Student: The target is a DUF3795 domain-containing protein: MGLEELKELKELTAPCGLDCFNCPFYLANDNEELRKQIQAGALSGGYTLSEGEAVCKGCRRENGLIPIRRTHELGLCKVYKCISLKDIESCADCSDFPCDNLHPWADLASVVPHNTKVYNLALIRKMGLEKWAQEKAKSVRETYFNHKFDI

The starting design is a 63-residue minibinder: DEEEEEVLEFMAKFYFDRAEKLFKVLKKVEDKKDKKKLKKRIKIDLKIFFFNKRKLLKIKIDN

Folding the sequences together gives this model.
């Protein structure tokens, strides 16, 4: 992987272990049809998302205030604030890993009982950022966010 | 895949151990609201434990 690709990979991997480079909200910046699909899906679920809320550049590029946090005045992401105060780049580098700030609030824990944030960070700690991004990130998202586990 | 198995074992052990620790704390909690919140956390931790344990078992069976 080249130097520019590695820099972009680091910027598009959230401190909490989310793969922004595979996230529909990130991809929607360059895909109007996907953005409209996101807005339609939210509306069918009872939420109205504006055009600006249906895209995201990733929390590192958005300085911890992704669009929905800005428009709803939710403040800084707790994880982003924490890694800034500890002067570390990621929760993968934290001596207190894993902690309650990584608890799955929005990760479908009631339907799919997993914690993809901690899982991704654990993979990154074991195999490194590049190998995880190339070999695991997409399959983790596909398995844990988009598919029912029939185990 | 050795790395994935190690992570699944880590996930299972961590969340089982945390559920056990939280259960010990639950015995000492008197406030009903705090009790309910703690029970919910324990249930979620156990669900995460079981999920990772089942996935680990499936990998071992397939190998």
């Amino acid at each position: 992987m080249g130097l520019e690709e590695l820099k972009e990979l680091k910027e598009l991997t959230a401190p909490c272990g989310l793969d922004c480079f595979n996230c529909p909200f990130y991809l929607a910046n360059d895909n109007e049809e996907l953005r409209k699909q996101i807005q339609a899906g939210a509306l069918s679920g009872g939420y109205t998302l504006s055009e600006g809320e249906a895209v995201c550049k990733g929390c590192r590029r958005e300085n911890g205030l992704i669009p929905i946090r800005r428009t709803h005045e939710l403040g800084l992401c707790k994880v982003y604030k924490c890694i800034s105060l500890k002067d570390i780049e990621s929760c993968a580098d934290c001596s207190d890993f894993p902690c309650d700030n990584l608890h799955p609030w929005a990760d479908l824990a009631s339907v799919v009982p997993h914690n993809t944030k901690v899982y991704n960070l654990a993979l990154i700690r074991k195999m490194g950022l590049e190998k995880w991004a190339q070999e695991k990130a997409k399959s983790v998202r596909e398995t844990y966010f988009n598919h029912k586990f029939d185990i | 895949d050795e790395e994935e198995e190690e992570v699944l074992e880590f996930m299972a052990k961590f969340y089982f151990d945390r559920a056990e620790k939280l259960f010990k704390v639950l015995k000492k909690v008197e406030d009903k609201k705090d009790k309910k919140k703690l029970k919910k956390r324990i249930k979620i931790d156990l669900k995460i434990f079981f999920f990772n344990k089942r996935k680990l078992l499936k990998i071992k069976i397939d190998n």

Every structure and binding outcome here is predicted from a modelled interface, not measured. What happens with R18Y+R41K in the binder?

Tutor: That mutant ranks far lower. The binder's R18, in helix 1, and R41, in helix 2, both form salt bridges with target D100, and R18 also hydrogen-bonds to target H103. Lysine keeps a positive charge, while tyrosine replaces it with a bulky ring. The mutant has no reliable placement, so its contacts are unknown.

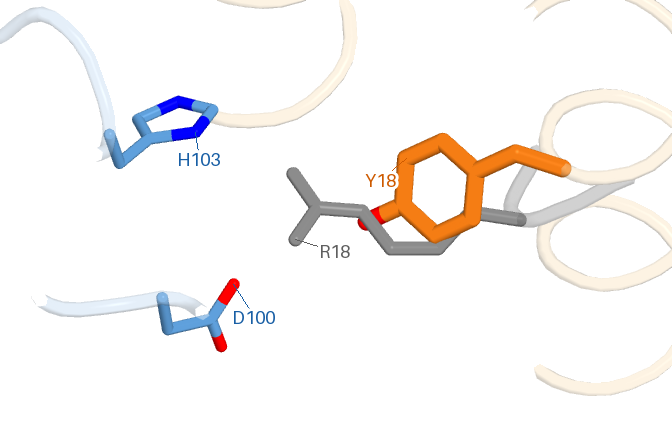
R18Y overlaid on the parent's pose near D100 and H103, with the old side chain gray, the new one orange and target residues blue. Throughout, dashed lines are the polar contacts of just the one model drawn; the text follows the consensus of the predictions, so the two can differ.

Student: What about E5I+R41K?

Tutor: It comes out ahead in the prediction and becomes the parent. K41 preserves the salt bridge to target D100, while position 5 makes no lasting contact before or after. Binder K47 also picks up target S110. The source of the gain is unclear, but R41K is tolerated here, which points to R18Y as the earlier problem.

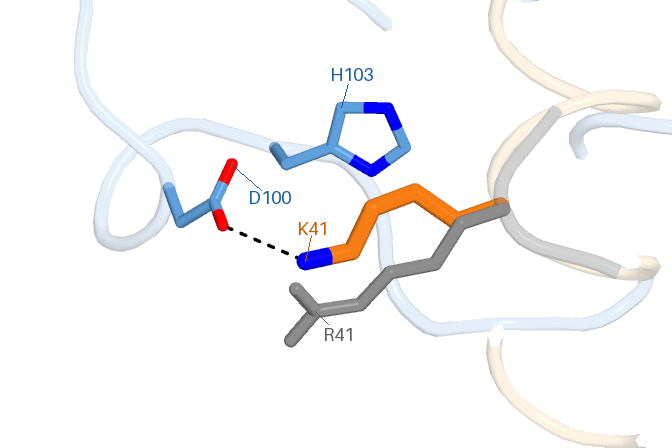
R41K with target D100 and H103.

Student: On that parent, how does F10R+F14Y+I44F do?

Tutor: It ranks far lower, with no dependable pose. In helix 1, the parent's F10 lies against target F97, P98 and A122, and F14 against P98. In helix 2, I44 meets target H103 and A109. Arginine's charge plausibly suits that nonpolar patch poorly, though either other mutation could contribute.

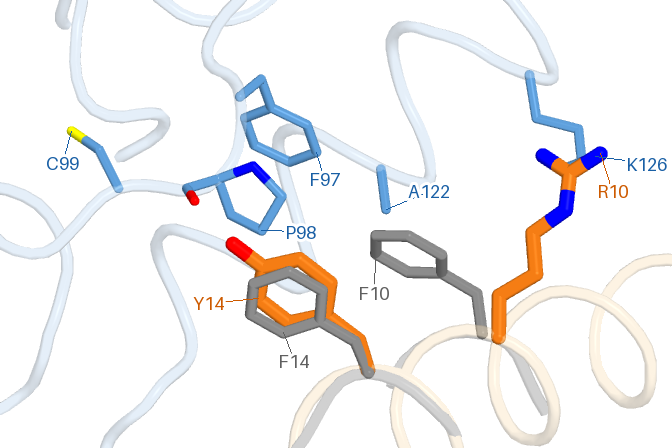
F10R and F14Y overlaid on the parent's pose near target F97, P98 and A122.

Student: And E4F+K41A+D45Q?

Tutor: This is predicted to diminish binding greatly. Binder E4 hydrogen-bonds to target Y119 and pairs with K136, binder K41 pairs with target D100, and binder D45 hydrogen-bonds to target H103. The mutations remove the charges behind those interactions, a possible reason the complex no longer models reliably.

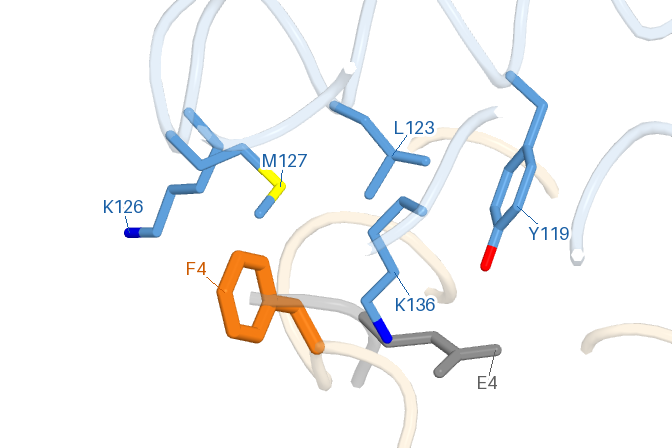
E4F with target Y119, L123 and K136.

Student: What does E3F+K55M do?

Tutor: The rank hardly moves, so the parent stays. F3 gives up the salt bridge to target K131, keeps touching K126 and adds M127. M55 reaches target Y144, where lysine had no stable partner, but binder E4 loses its hydrogen bond to target Y119. Nonpolar gains may be offsetting polar losses.

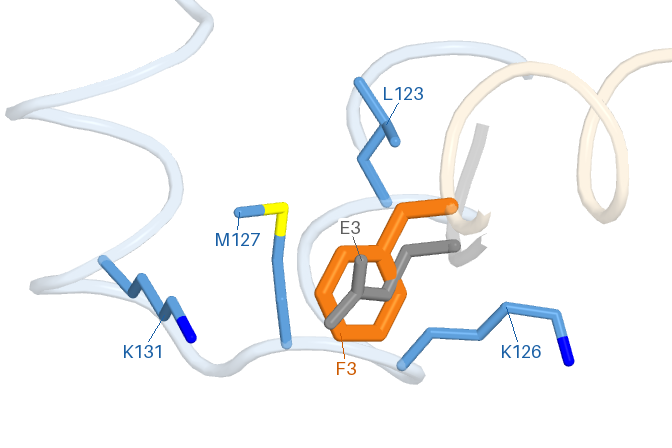
E3F with target K126, M127 and K131.

Student: How about F10M+D45E+F51I?

Tutor: It comes out far behind in the prediction and finds no convincing pose. It removes the F10 ring from target F97 and P98, and the F51 ring from target P113, Y144, F149 and I151. It also lengthens the acid that bonds to target H103. Methionine and isoleucine are hydrophobic too, so ring shape may matter, but no mutation is isolated.

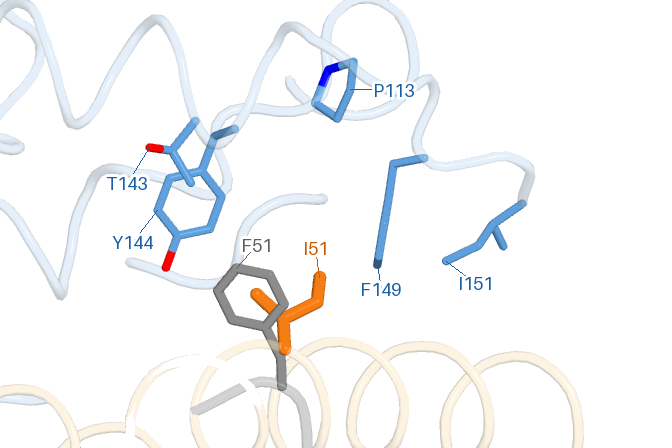
F51I with target P113, Y144, F149 and I151.

Student: What is the outcome for F14N+R18V+K40M?

Tutor: It ranks far lower, and its placement is uncertain. Asparagine takes away the ring covering target P98, and valine cannot reproduce R18's bonds to target D100 and H103. Binder K40 only grazes target W105, so the helix 1 mutations seem the likelier causes.

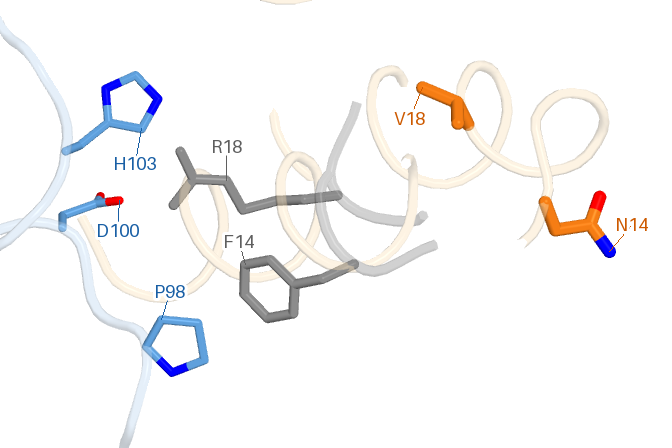
R18V and F14N overlaid on the parent's pose near target P98, D100 and H103.

Student: And E3A+M11A+F14Y?

Tutor: The prediction puts it behind the parent, without a trustworthy pose. A3 cannot pair with target K131, and A11 is probably too short to fill methionine's place against target V118 and Y119. Y14 retains a ring, and E3F has already shed that salt bridge at no net cost, so I suspect M11A.

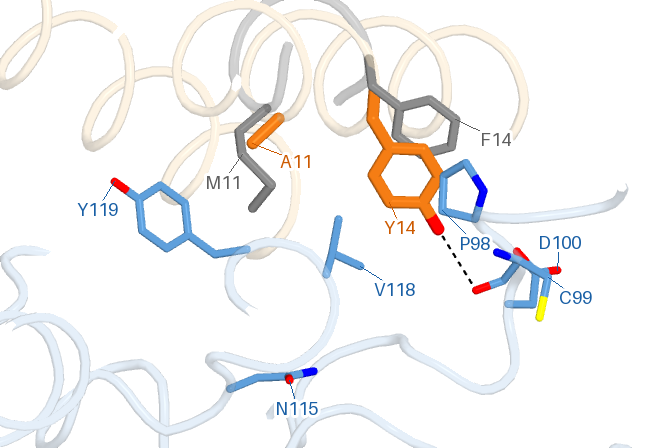
F14Y and M11A with target P98, V118 and Y119.

Student: What about F10L+F14Y?

Tutor: That is predicted to diminish binding sharply, and no clear pose emerges. Both positions face target P98 in the parent. Leucine lacks the flat face that F10 also offers target F97 and A122, while tyrosine adds just a hydroxyl. Losing the ring is a plausible cause, though F14Y cannot be excluded.

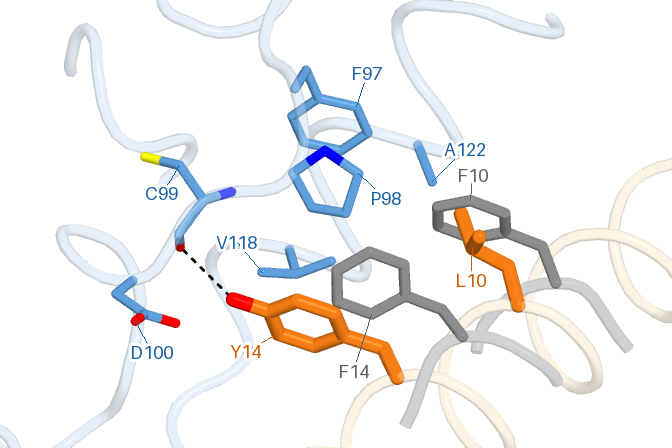
F10L and F14Y with target F97, P98 and A122.

Student: How does K40R+N52S fare?

Tutor: It ranks higher and is the new parent. R40 rests against target W105, which lysine only brushed, and arginine's flat, charged tip suits an aromatic ring. S52 gives up a faint contact with target Y119. Elsewhere, binder K47 trades target S110 for I151. The W105 contact may explain the gain, although the mutations come together.

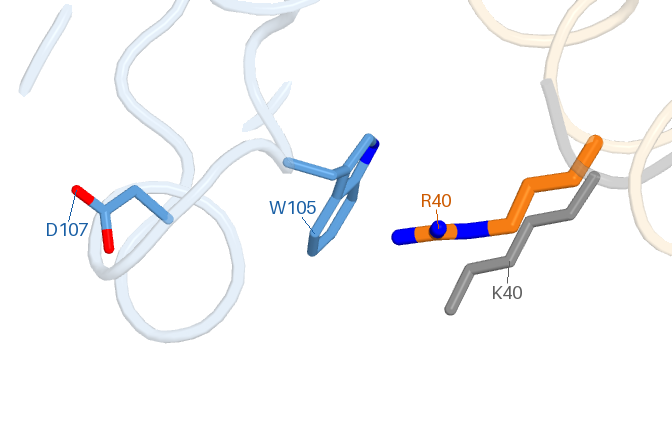
K40R with target W105 and D107.

Student: From there, what does F14Y+R40K+I44K give?

Tutor: A lower rank. Y14 stays on target P98 and adds a hydrogen bond to its backbone, but K40 lets go of target W105. K44 keeps target H103 and W105 while losing P104, and binder D1 loses its salt bridge to target K136. These losses seem to outweigh the new bond.

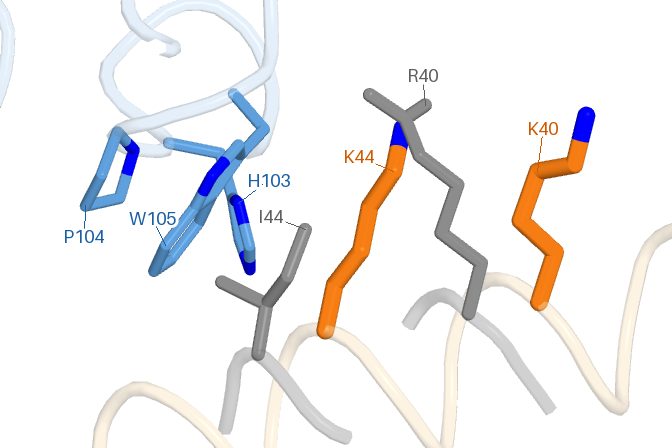
I44K and R40K with target H103, P104 and W105.

Student: And D1Y+E4F?

Tutor: It falls far behind in the prediction. Both acids at the binder's N-terminal end pair with target K136, and E4 hydrogen-bonds to Y119. Y1 only skims K136, while F4 nestles against target Y119, L123, K136 and V140. That nonpolar contact apparently cannot replace the polar bonds, which also fits the earlier E4F mutant.

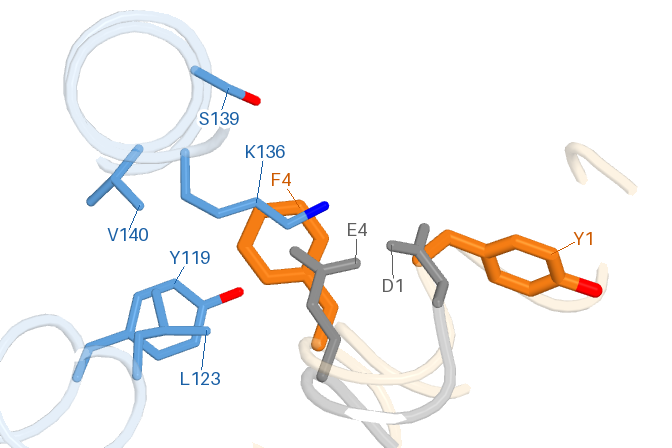
E4F and D1Y with target Y119, L123, K136 and V140.

Student: What happens with V7A+R40W?

Tutor: It ranks about level, and the parent is kept. A7, in helix 1, loses target Y119 but still meets A122, L123 and K126, while binder E6 loses its salt bridge to K126. W40 lies against target W105 as arginine did, suggesting that either broad, flat group can serve there.

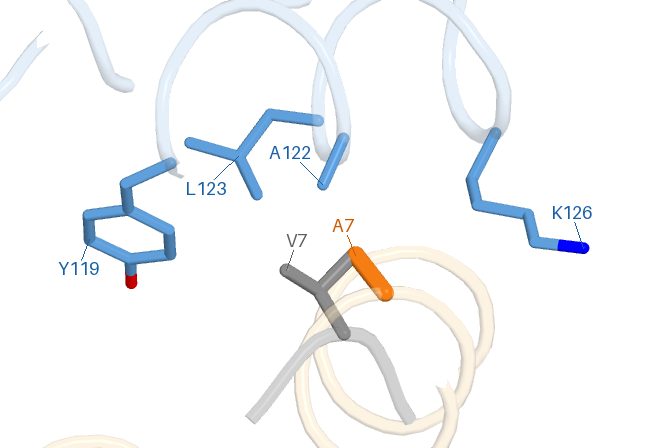
V7A with target Y119, A122, L123 and K126.

Student: How about E3D+E6D+F10W?

Tutor: This is predicted to boost binding, and all three carry forward. W10 keeps target F97 and P98 and reaches A122, which F10 no longer touched in the parent. The shorter D6 still pairs with target K126, while D3 stays against K126 and M127 but loses the K131 salt bridge. Binder K47 also gains target W105. The larger ring is a plausible contributor, though it is not tested alone.

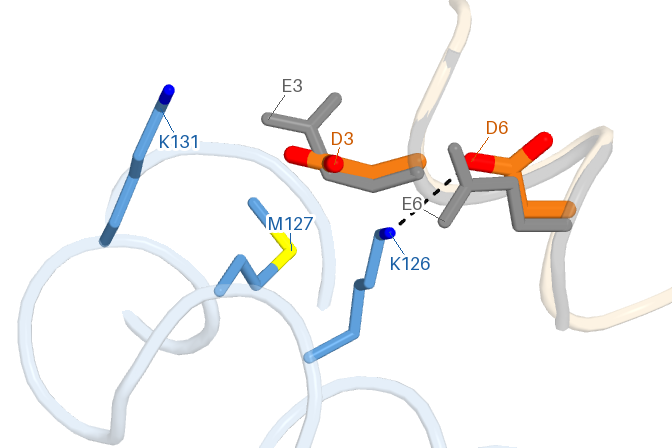
E3D and E6D with target K126, M127 and K131.

Student: What does R18Q+R54E do to that parent?

Tutor: The prediction is essentially unchanged, so neither is adopted. Q18 loses the salt bridge to target D100. In helix 2, E54 loses arginine's hydrogen bond to the backbone of target K148 and only grazes H147. Meanwhile binder R40, K43 and I44 gain target I151, perhaps compensating. So R18's salt bridge is dispensable here, and its loss alone may not explain the tyrosine and valine mutants.

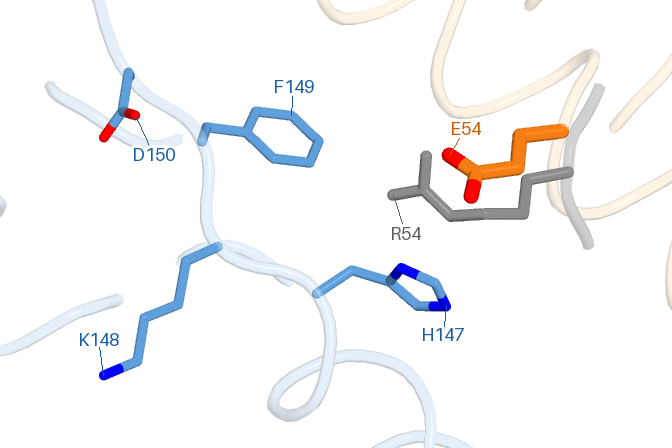
R54E with target H147, K148 and F149.

Student: And F14Y+F50K+K55R?

Tutor: It comes out ahead in the prediction and takes over as parent. Y14 stays against target P98, and K50 gives up phenylalanine's contact with target I151. R55 exchanges a hydrogen bond to target T143 for glancing contacts with Y119, S139 and T143. These contacts don't explain the gain. Still, F14Y is tolerated here, so its earlier companions look more responsible for those setbacks.

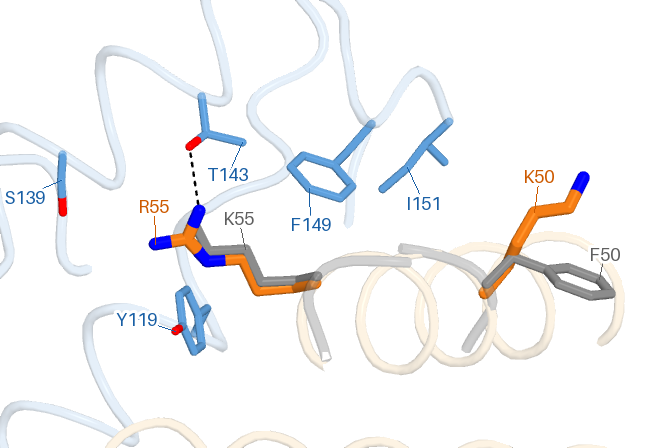
K55R and F50K with target Y119, T143 and I151.

Student: What about L8I+M11L?

Tutor: The mutant ranks far lower. In helix 1, I8 loses leucine's contact with target Y119, and L11 keeps Y119 but swaps V118 for A122. Binder W10 loses target A122, and binder D3 loses target M127. Although still hydrophobic, these differently branched side chains probably fit the target's helix less well.

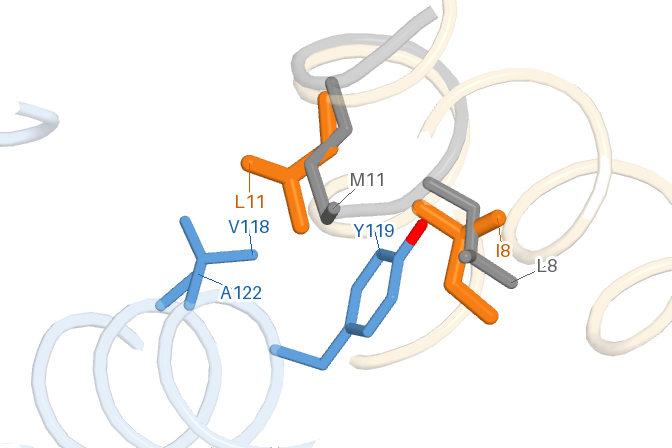
M11L and L8I with target V118, Y119 and A122.

Student: How does K43R+F51Y compare?

Tutor: It is roughly even in the prediction, leaving the parent in place. Position 43 has no persistent partner with either residue. Y51 keeps target F149 but loses Y119, so retaining a ring may be enough there.

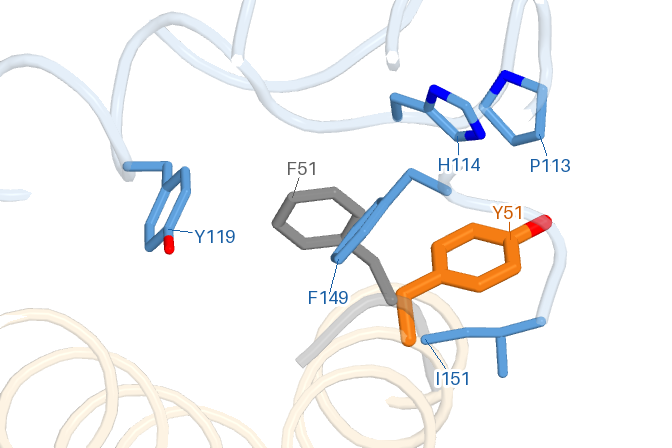
F51Y with target Y119 and F149.

Student: And L8I+K47R?

Tutor: It is predicted to diminish binding and is not kept. I8 holds on to target Y119 this time, but R47 loses lysine's contacts with target W105 and I151, and binder F51 loses target F149. Binder W10 gains target V118. Arginine's wider tip may fit poorly where lysine's slim chain lay, though L8I could share the cost.

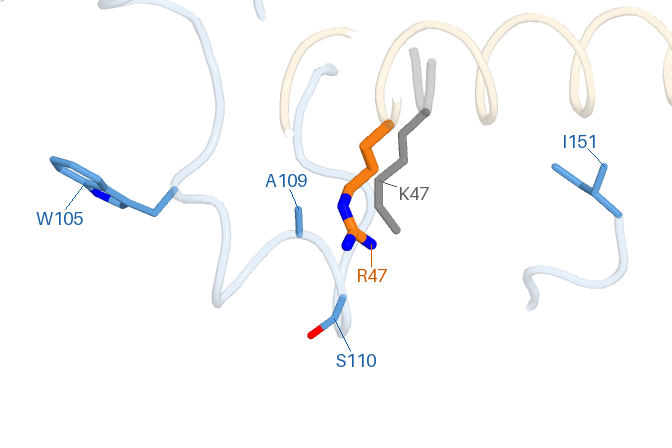
K47R with target W105 and I151.

Student: Which design is best overall, and what does this target want?

Tutor: The best carries E3D+E5I+E6D+F10W+F14Y+K40R+R41K+F50K+N52S+K55R. It ranks far higher than the start, with a confidently predicted interface: DEDEIDVLEWMAKYYFDRAEKLFKVLKKVEDKKDKKKLKRKIKIDLKIFKFSKRRLLKIKIDN

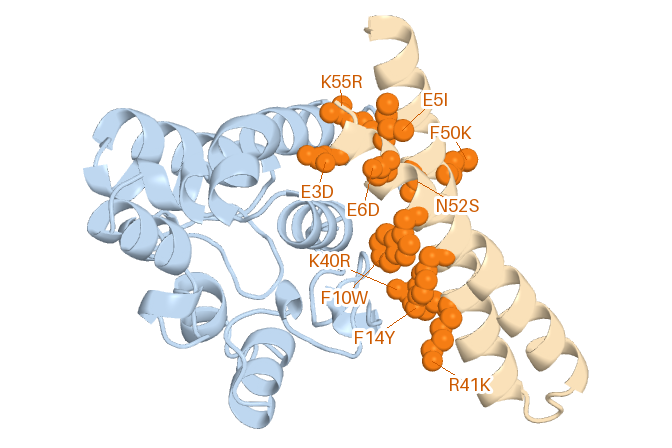
The final complex, with the target pale blue, the binder pale orange and side chains that differ from the start as orange spheres.

Tutor: The predictions favor a nonpolar core on binder helix 1: a large aromatic at 10 against target F97, P98 and A122, a ring at 14 over P98, and L8 and M11 against Y119, with M11 also reaching V118. Binder V7 joins this core, and the unmutated Y15 hydrogen-bonds to target H103.

Around that core, they favor acids at binder positions 1 and 4 for target K136, and a positive charge at 41 for target D100. The salt bridges from binder positions 3, 6 and 18 appear more negotiable. On helix 2, they favor I44 against target H103, lysine at 47 against W105 and I151, and a ring at 51 against F149. Arginine or tryptophan seems suitable at 40, near target W105, although that contact is not a steady feature of the final model.

The predictions disfavor mutants that remove the ring at 10, replace M11, put aromatics in place of the acids at 1 and 4, or put tyrosine or valine at 18. Because the mutations all come in combinations, each of these preferences remains an inference.